# A Helical Minibinder on a Sensor Histidine Kinase

The target is a sensor histidine kinase from *Clostridium cochlearium*; the sequence shown may be only one of its domains.

Target sequence: MEEDVRVDFLQKSEFQLNRMEWLIINLLKIARLEAQAINFQKKSILGINCIQKALISLKFKSDEKHQKIVVSGNLDNVYFYVDEQWTIEAILNIIKNCIEHTKEGGEIKVHISETPLFSRILIEDNGEGIDKKDLPHIFERFYKGSNSVNAESVGIGLALTKVIIERQGGTILVNSKKGKGSKFTITFLKGII

Starting binder, 63 residues: MFEFNAEVIKLIDKILKEQDVDRETLKKVKRMLLEFMKLNFPDEEAYKEFEKELDEMLEKIPR

Modelled complex:
Amino acid sequence: MEEDVRVDFLQKSEFQLNRMEWLIINLLKIARLEAQAINFQKKSILGINCIQKALISLKFKSDEKHQKIVVSGNLDNVYFYVDEQWTIEAILNIIKNCIEHTKEGGEIKVHISETPLFSRILIEDNGEGIDKKDLPHIFERFYKGSNSVNAESVGIGLALTKVIIERQGGTILVNSKKGKGSKFTITFLKGII
Amino acid sequence: MFEFNAEVIKLIDKILKEQDVDRETLKKVKRMLLEFMKLNFPDEEAYKEFEKELDEMLEKIPR
Repeated sequence: MEEDVRVDFLQKSEFQLNRMEWLIINLLKIARLEAQAINFQKKSILGINCIQKALISLKFKSDEKHQKIVVSGNLDNVYFYVDEQWTIEAILNIIKNCIEHTKEGGEIKVHISETPLFSRILIEDNGEGIDKKDLPHIFERFYKGSNSVNAESVGIGLALTKVIIERQGGTILVNSKKGKGSKFTITFLKGII
Repeated sequence: MFEFNAEVIKLIDKILKEQDVDRETLKKVKRMLLEFMKLNFPDEEAYKEFEKELDEMLEKIPR
């Protein structure tokens, strides 16, 4: 092992300490959610508002890569029964992942729909896709995929997303093929009929 | 000598005290932090030293 490489990593800038701070804060979120120390304030939220709030903080990233984000579905009539702030964070983490794994000029589609029993969010990109060996693990903490090019990623965002969604009684699934992009499917139940 | 691990331990201590973390949550955070450090510090002695310092810091947190 090159001692200079290890010493350089350990003596890295204030930048690495800031990344550790972000990591610790998000691990604390996961720990509290898993211990059921968070009481979700679930309300009927207009779905398009939830999506748009998640997109505001990502506009700079998608614009830098000249990516197109398209929102579709019955935008005025789809409601999510969820905790708004936690669900915005979950959606944000998924779309951020899509932006990072989609090439310049690529496309991200967000489609919302509902039935009397559930609401659904489909988030699809035409990016690099997820290798079959990585698919079972993408929601695991600290997991880096086979082709991760983002050295700054710590592999925590999708793990937090899964906990947020599942602790609200929702589900998240992924369908992907290497070279064909990825599709994330999120479902929330709408309460008693 | 500058010790990155010592700065990380100070940061953890600060965040956990500011967040009023209960003991069950603290145990989970400790486990996840050690998991992360094991993946990023392949040097077994550096990992063990970090684990020891983290344990000592966490034992000072009341309840």

All structures and outcomes here are computed, with each sequence change judged by how a structure prediction model rates the interface; nothing was measured, and whether any design really binds is unknown.

## The faces of the two helices

The first mutant carries two substitutions, valine 8 to threonine and leucine 33 to lysine. In the starting design, the first working design, the binder's Val8 (helix 1) packs against the target's Met20, and its Leu33 (helix 2) against the target's Leu27. Scoring the pair suggests much poorer binding to the target, so the working design stays as it is. The model finds no placement of either new side chain that can be trusted. Lysine's charge is probably a poor match for Leu27, though the two changes cannot be separated.

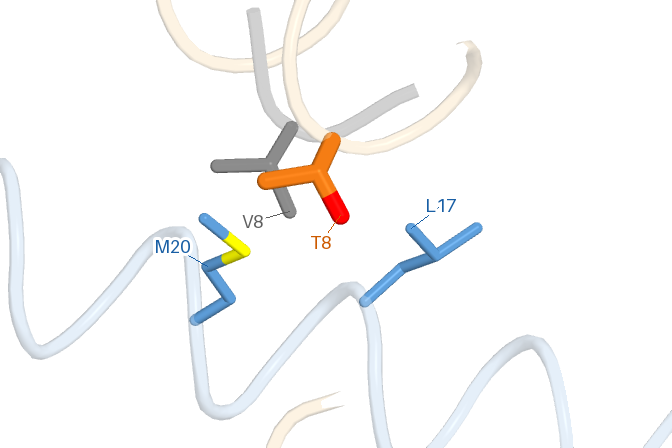
Valine 8 to threonine, with the old side chain in gray, the new one in orange and the target's Leu17 and Met20 in blue. Dashes in these pictures mark polar contacts in a single prediction; only those that persist from model to model count as bonds in the text.

The next mutant combines leucine 11 to phenylalanine, isoleucine 15 to alanine and aspartate 43 to valine. Leu11 rests on the target's Met20, Glu21 and Ile24, and Ile15 on Ile24, both from helix 1; Asp43, in a loop, has no steady contact. Together, these substitutions within the binding region strongly disfavor binding to the target, by prediction, and are dropped. Again the new contacts cannot be read with confidence. Alanine is much smaller than isoleucine and may leave Ile24 poorly covered.

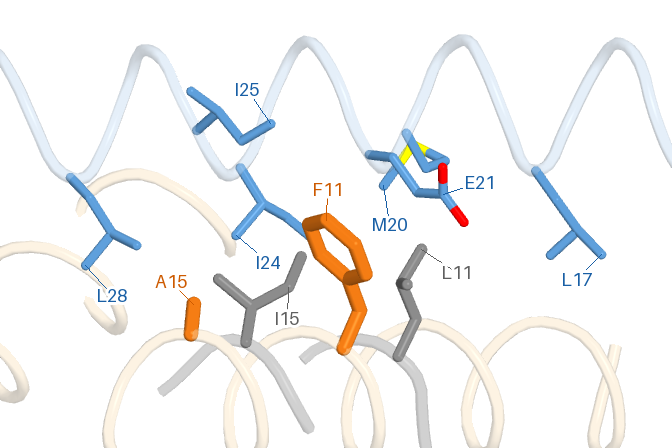
Leucine 11 to phenylalanine and isoleucine 15 to alanine, near the target's Met20, Glu21, Ile24 and Ile25.

## The Arg32 contact and the N-terminal loop

Now glutamine 19 becomes arginine and leucine 39 becomes phenylalanine. Gln19, at the end of helix 1, packs on the target's Leu28 and hydrogen-bonds to Arg32 through both its backbone and its side chain; Leu39, on helix 2, packs on Phe142. For this mutant, binding to the target probably deteriorates, and the working design is kept. Arg19 retains Leu28 and the backbone bond but loses the side-chain bond, while Phe39 only grazes Phe142. Ile15 and Thr25 gain contacts with Ile25 and Arg32 respectively. Placing arginine beside the target's Arg32 may bring unwelcome like charge.

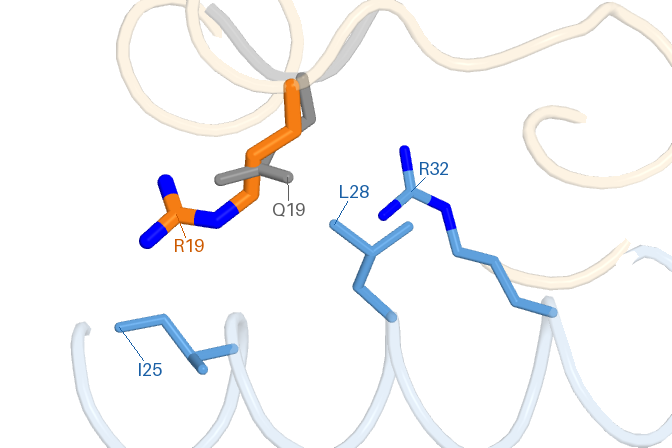
Glutamine 19 to arginine, beside the target's Ile25, Leu28 and Arg32.

The following mutant pairs phenylalanine 4 to tyrosine with phenylalanine 36 to glycine. Phe4, in the N-terminal loop, packs on the target's Gln16 and Leu17; Phe36, on helix 2, covers Met20, Leu23, Phe142 and Val154. Scoring the pair suggests far poorer binding to the target, and neither change is carried forward. Tyr4 keeps Gln16 but not Leu17, Gly36 has only a slight contact with Phe142, and Gln19 loses its backbone bond to Arg32. Glycine has no side chain to fill the space Phe36 occupied, a likely part of the loss.

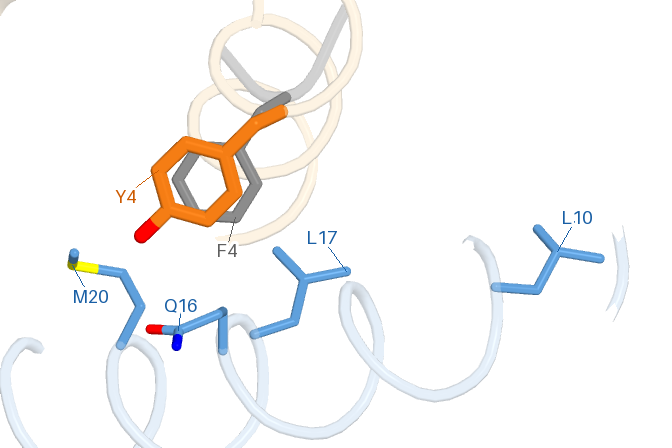
Phenylalanine 4 to tyrosine, near the target's Gln16, Leu17 and Met20.

## Helix 2 over Ala31, and the turn between helices

Three substitutions come next: lysine 14 to arginine, threonine 25 to isoleucine and lysine 28 to arginine. Lys14, on helix 1, has no steady contact. On helix 2, Thr25 packs on the target's Ala31, and Lys28 on Ala31 and Ala35. Together, these changes within the binding region favor binding to the target, the model predicts, and all three enter the working design. Arg14 forms a salt bridge with Glu21, Ile25 reaches Arg32 as well as Ala31, and Arg28 keeps its predecessor's contacts. The new pairing of opposite charges is a plausible contributor, but no single change can be credited.

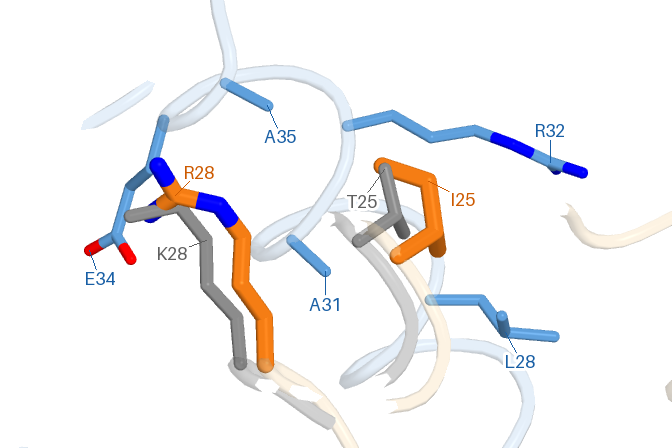
Threonine 25 to isoleucine and lysine 28 to arginine, around the target's Ala31, Arg32 and Ala35.

In the next mutant, leucine 16 becomes isoleucine and valine 21 becomes leucine. Leu16, on helix 1, has only a marginal contact with the target's Leu28; Val21, in the turn, packs on that same residue. For this mutant, binding to the target probably deteriorates sharply, and the working design is unchanged. Leu21 still packs on Leu28, but Ile16 has no steady contact, Ile15 loses Glu21, and Gln19 loses its backbone bond to Arg32. All four side chains involved are hydrophobic, so simple chemistry does not explain so large a drop.

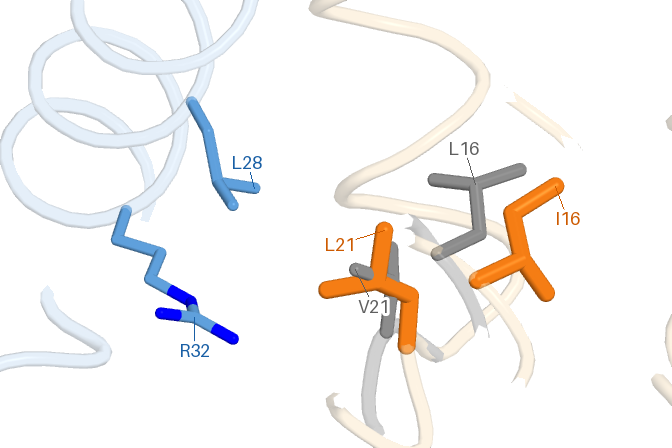
Valine 21 to leucine and leucine 16 to isoleucine, near the target's Leu28 and Arg32.

## The N-terminal loop and the middle of helix 2

Phenylalanine 4 to methionine is now tried with asparagine 5 to valine and proline 42 to lysine. Phe4 packs on the target's Gln16 and Leu17; Asn5 and Pro42, both in loops, touch nothing steadily. Scoring the trio suggests roughly unchanged binding to the target, and the working design stands. Met4 makes only light contact with Gln16 and Leu17, Val5 and Lys42 remain free of the target, and Phe36 loses Met20. Methionine is still hydrophobic, which may soften the loss of the ring.

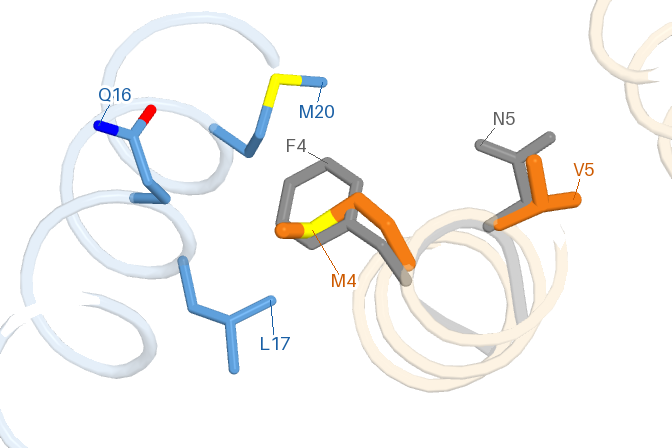
Phenylalanine 4 to methionine and asparagine 5 to valine, near the target's Gln16, Leu17 and Met20.

Leucine 11 to phenylalanine returns, this time with methionine 32 to glutamine. Leu11 packs on the target's Met20, Glu21 and Ile24; Met32, central on helix 2, on Leu27, Ile30, Ala31 and Arg141. The two substitutions within the binding region strongly disfavor binding to the target, according to the model, and are set aside. Phe11 gains Leu17 but loses Ile24. Gln32 hydrogen-bonds to Arg141 yet loses Ile30 and Ala31. Elsewhere Leu16 gains Leu28, Phe36 loses Met20, and Glu35 loses its salt bridge with Arg141. Polar glutamine probably suits this largely hydrophobic patch less well than methionine.

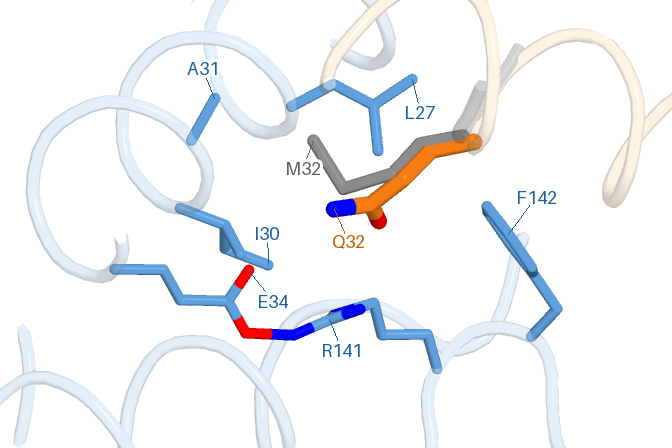
Methionine 32 to glutamine, among the target's Leu27, Ile30, Ala31 and Arg141.

The next mutant changes aspartate 20 to asparagine and leucine 26 to phenylalanine. Asp20, in the turn, lies at the margin of the target's Arg32; Leu26, on helix 2, has no steady contact. For this mutant, binding to the target probably improves, and both changes join the working design. Their own surroundings hardly alter: Asn20 is still marginal and Phe26 still contacts nothing. Further away, Phe2 now packs on Arg19 and Met20, while Phe4 loses Gln16 and Phe36 loses Met20. The contacts do not show how the substitutions produce the gain.

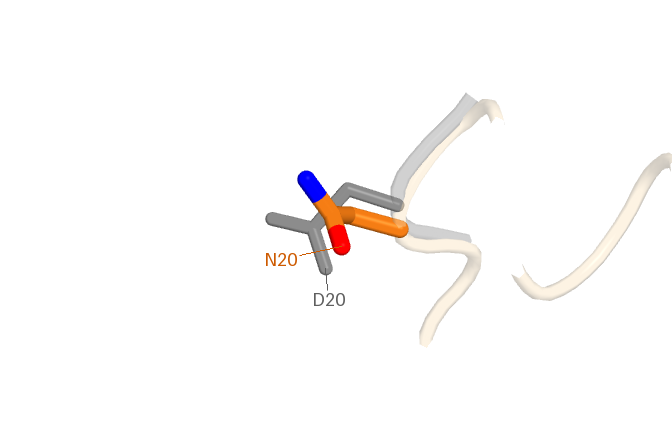
Aspartate 20 to asparagine, with no target residue close enough to be drawn.

## Ile15, Met32 and the outer positions

Isoleucine 15 to serine is combined with methionine 32 to isoleucine. Ile15 packs on the target's Glu21 and Ile24, and Met32 on Leu27, Ile30, Ala31 and Arg141. Scoring the pair suggests far poorer binding to the target, and the working design is retained. Ser15 scarcely meets Ile24; Ile32 gains Phe142 but loses Ile30 and Ala31. New contacts from Leu11 to Leu17 and Leu16 to Leu28 do not prevent the predicted loss. Small, polar serine is probably a weak partner for Ile24.

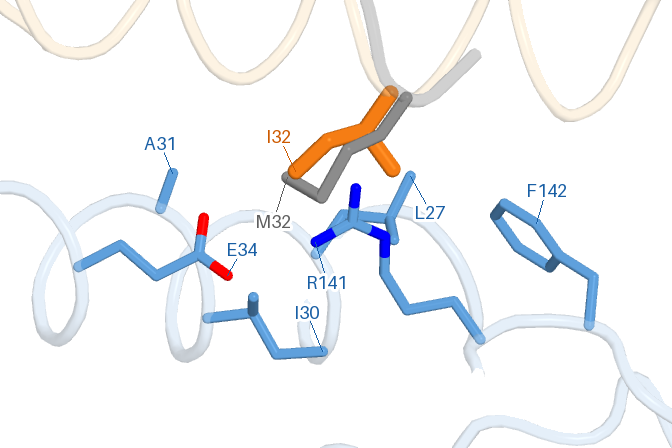
Methionine 32 to isoleucine, with the target's Leu27, Ile30, Ala31, Arg141 and Phe142.

Next come methionine 1 to glutamate, aspartate 13 to alanine and arginine 28 to glutamate. Met1 lightly touches the target's Gln16 and Arg19, Asp13 nothing steadily, and Arg28 packs on Ala31 and Ala35. These substitutions within the binding region have a nearly neutral predicted influence on binding to the target, and are not adopted. Glu1 gains a backbone hydrogen bond to Gln16, Ala13 stays without contact, and Glu28 retains only a slight touch on Ala31. The binder's Arg31 also ends up near the like-charged Arg141 of the target. Alanines offer no charge for residue 28 to pair with, which may be why reversing its charge costs little.

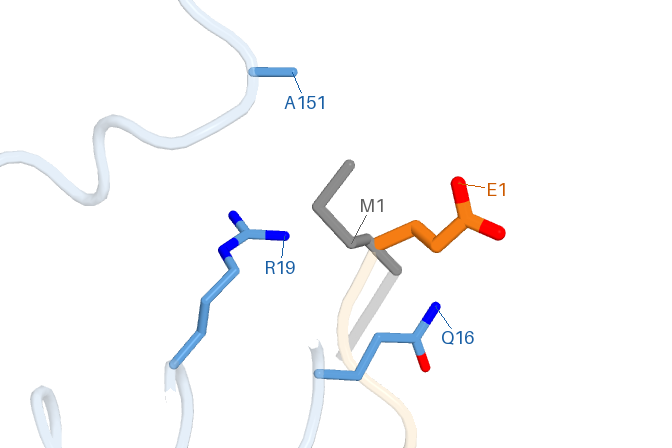
Methionine 1 to glutamate, near the target's Gln16, Arg19 and Ala151.

Glutamate 7 to proline and glutamine 19 to tryptophan follow. Glu7, on helix 1, packs on the target's Leu17; Gln19 packs on Leu28 and holds Arg32 with its backbone and side-chain hydrogen bonds. For this mutant, binding to the target probably persists about unchanged, and the working design remains in place. Pro7 keeps Leu17. Trp19 keeps Leu28 and the backbone bond, loses the side-chain bond and adds Ile25. Tryptophan's large hydrophobic surface may compensate for the missing bond.

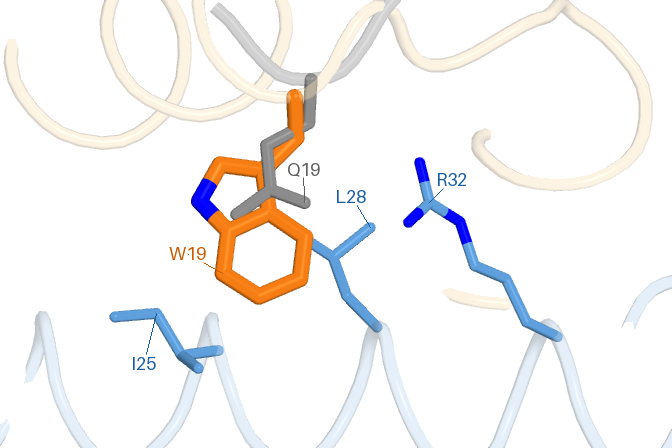
Glutamine 19 to tryptophan, beside the target's Ile25, Leu28 and Arg32.

## Phe36 and its neighbors

Methionine 1 to lysine is tested with phenylalanine 36 to leucine. Met1 lightly touches the target's Gln16 and Arg19; Phe36 now packs on Leu23, Phe142 and Val154. Scoring the pair suggests about the same binding to the target, so nothing is carried forward. Lys1 adds a slight contact with Glu152, and Leu36 keeps all three of its predecessor's partners. Leucine is probably large and hydrophobic enough to serve here.

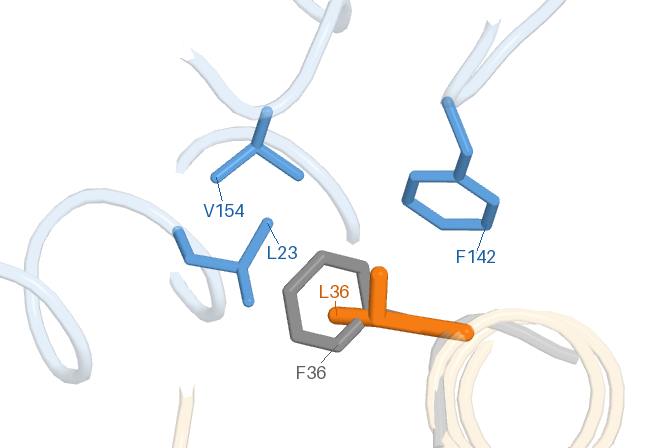
Phenylalanine 36 to leucine, among the target's Leu23, Phe142 and Val154.

Another mutant joins glutamate 3 to lysine, arginine 28 to leucine and phenylalanine 36 to tyrosine. Glu3 sits at the fringe of the target's Met20, Arg28 packs on Ala31 and Ala35, and Phe36 on Leu23, Phe142 and Val154. The three substitutions within the binding region have little predicted influence on binding to the target, and the working design is kept. Lys3 has no steady contact, Leu28 keeps only Ala31, and Phe2 loses Arg19. Tyr36 keeps all three partners, plausibly because it retains an aromatic ring.

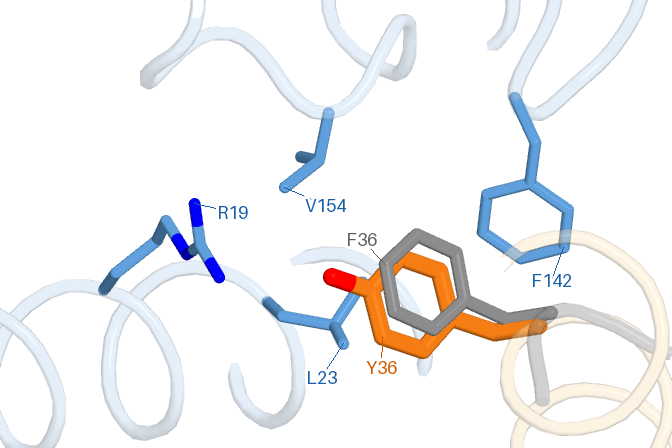
Phenylalanine 36 to tyrosine, near the target's Arg19, Leu23, Phe142 and Val154.

Phenylalanine 36 to valine is then paired with leucine 39 to phenylalanine. Phe36 has the same three partners as before, and Leu39 packs on the target's Phe142. For this mutant, binding to the target probably deteriorates, and both changes are discarded. Val36 loses Val154, and Phe39 has no steady contact. Phe4 gains Gln16 and Leu17 and Met32 gains Phe142, but Phe2 loses Arg19 and Met20, and Glu35 loses its salt bridge with Arg141. Valine may simply be too small to fill this site.

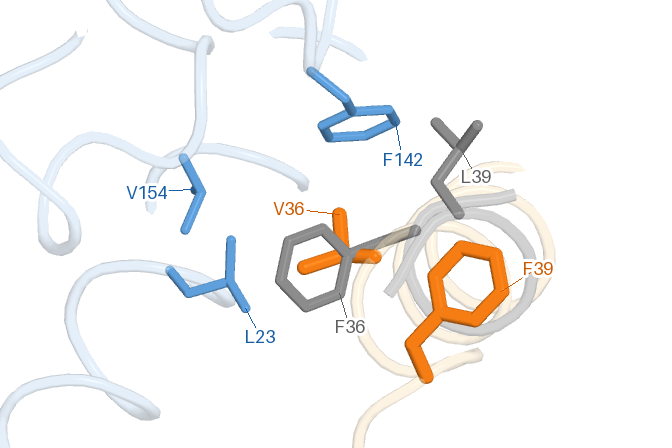
Phenylalanine 36 to valine and leucine 39 to phenylalanine, near the target's Leu23, Phe142 and Val154.

## Return to Ile25, Ile15 and Met32

Here glutamate 7 becomes aspartate and isoleucine 25 becomes tyrosine. Glu7 packs on the target's Leu17, and Ile25 on Ala31 and Arg32. Scoring the pair suggests far poorer binding to the target, and the working design is left alone. Asp7 still packs on Leu17; Tyr25 keeps Arg32 but exchanges Ala31 for Ala35 and Ala37. Tyrosine's bulk may fit badly here, though the contacts alone do not account for so large a loss.

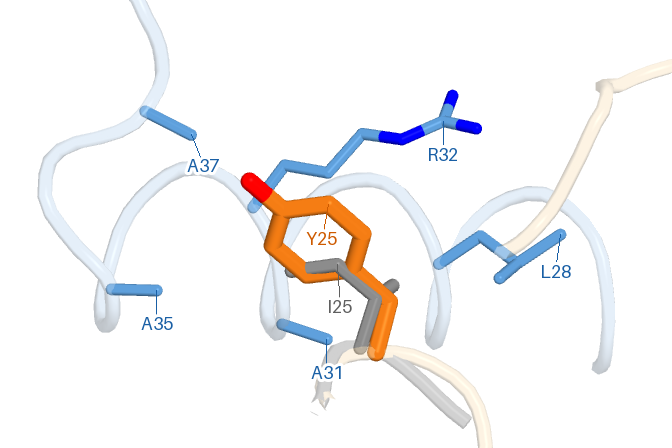
Isoleucine 25 to tyrosine, around the target's Ala31, Arg32, Ala35 and Ala37.

A further mutant takes valine 8 to isoleucine, isoleucine 15 to glycine and methionine 32 to tryptophan. Val8 packs on the target's Met20, Ile15 on Glu21 and Ile24, and Met32 on Leu27, Ile30, Ala31 and Arg141. These substitutions within the binding region strongly disfavor binding to the target, in the model's estimate, and are rejected. Ile8 keeps Met20, and Trp32 keeps every old partner while adding Glu34 and Phe142. Gly15 barely reaches Leu28. Phe4 exchanges Met20 for Gln16 and Leu17, Phe2 loses Arg19 and Met20, and Gln19's side chain bonds to the backbone of Ile25. Without a side chain, glycine probably leaves a gap that the added contacts do not offset.

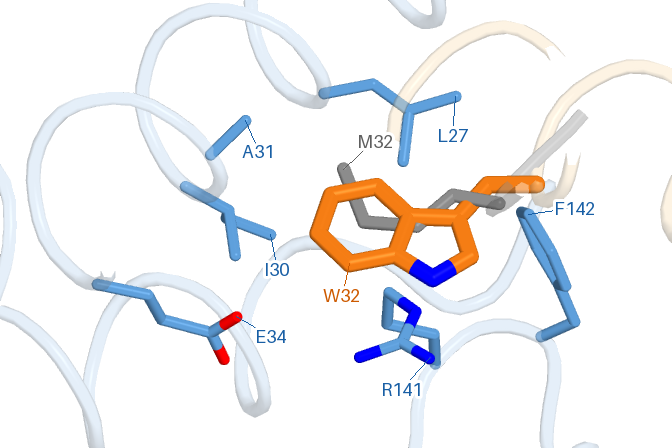
Methionine 32 to tryptophan, among the target's Leu27, Ile30, Ala31, Glu34, Arg141 and Phe142.

## What this target wants from a binder

The best design is the working design with five substitutions from the start: lysine 14 to arginine, aspartate 20 to asparagine, threonine 25 to isoleucine, leucine 26 to phenylalanine and lysine 28 to arginine. Its predicted binding is far better than the starting design's.

Final binder: MFEFNAEVIKLIDRILKEQNVDREIFKRVKRMLLEFMKLNFPDEEAYKEFEKELDEMLEKIPR

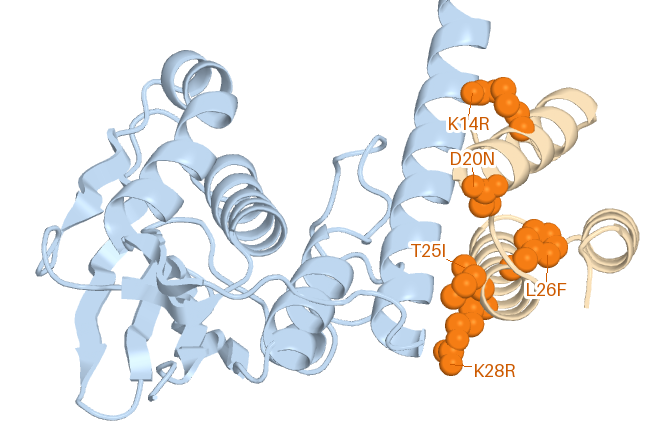
The whole final complex, with the target in pale blue, the binder in pale orange and the side chains that differ from the start as orange spheres.

The predictions favor a hydrophobic core across both helices. On helix 1, Leu11 and Ile15 cover the target's Met20, Glu21 and Ile24. Every mutant that replaces either one is predicted to be far worse, and at position 15 alanine, serine and glycine all shrink the side chain. On helix 2, Met32 suits the patch around Leu27, Ile30 and Ala31; glutamine, isoleucine and tryptophan all appear in much poorer mutants. Each of these changes came with others, so the individual costs remain uncertain.

Position 36 wants hydrophobic bulk against Leu23, Phe142 and Val154: phenylalanine, leucine and tyrosine all seem acceptable, while valine and glycine appear only in poorer mutants. Leucine is the safer choice at 39, since phenylalanine there accompanies a predicted loss both times. At position 25, isoleucine belongs to an improved set and tyrosine to a much poorer one.

Near Arg32, glutamine or tryptophan at position 19 looks safer than arginine. Arginine at 14, facing Glu21, is a reasonable choice, though its separate benefit is untested. Position 28 is permissive, and the changes tried at position 1 matter little. Above all, the predictions advise against trimming Ile15 or putting a charge at Leu33, with the caution that neither was tested alone.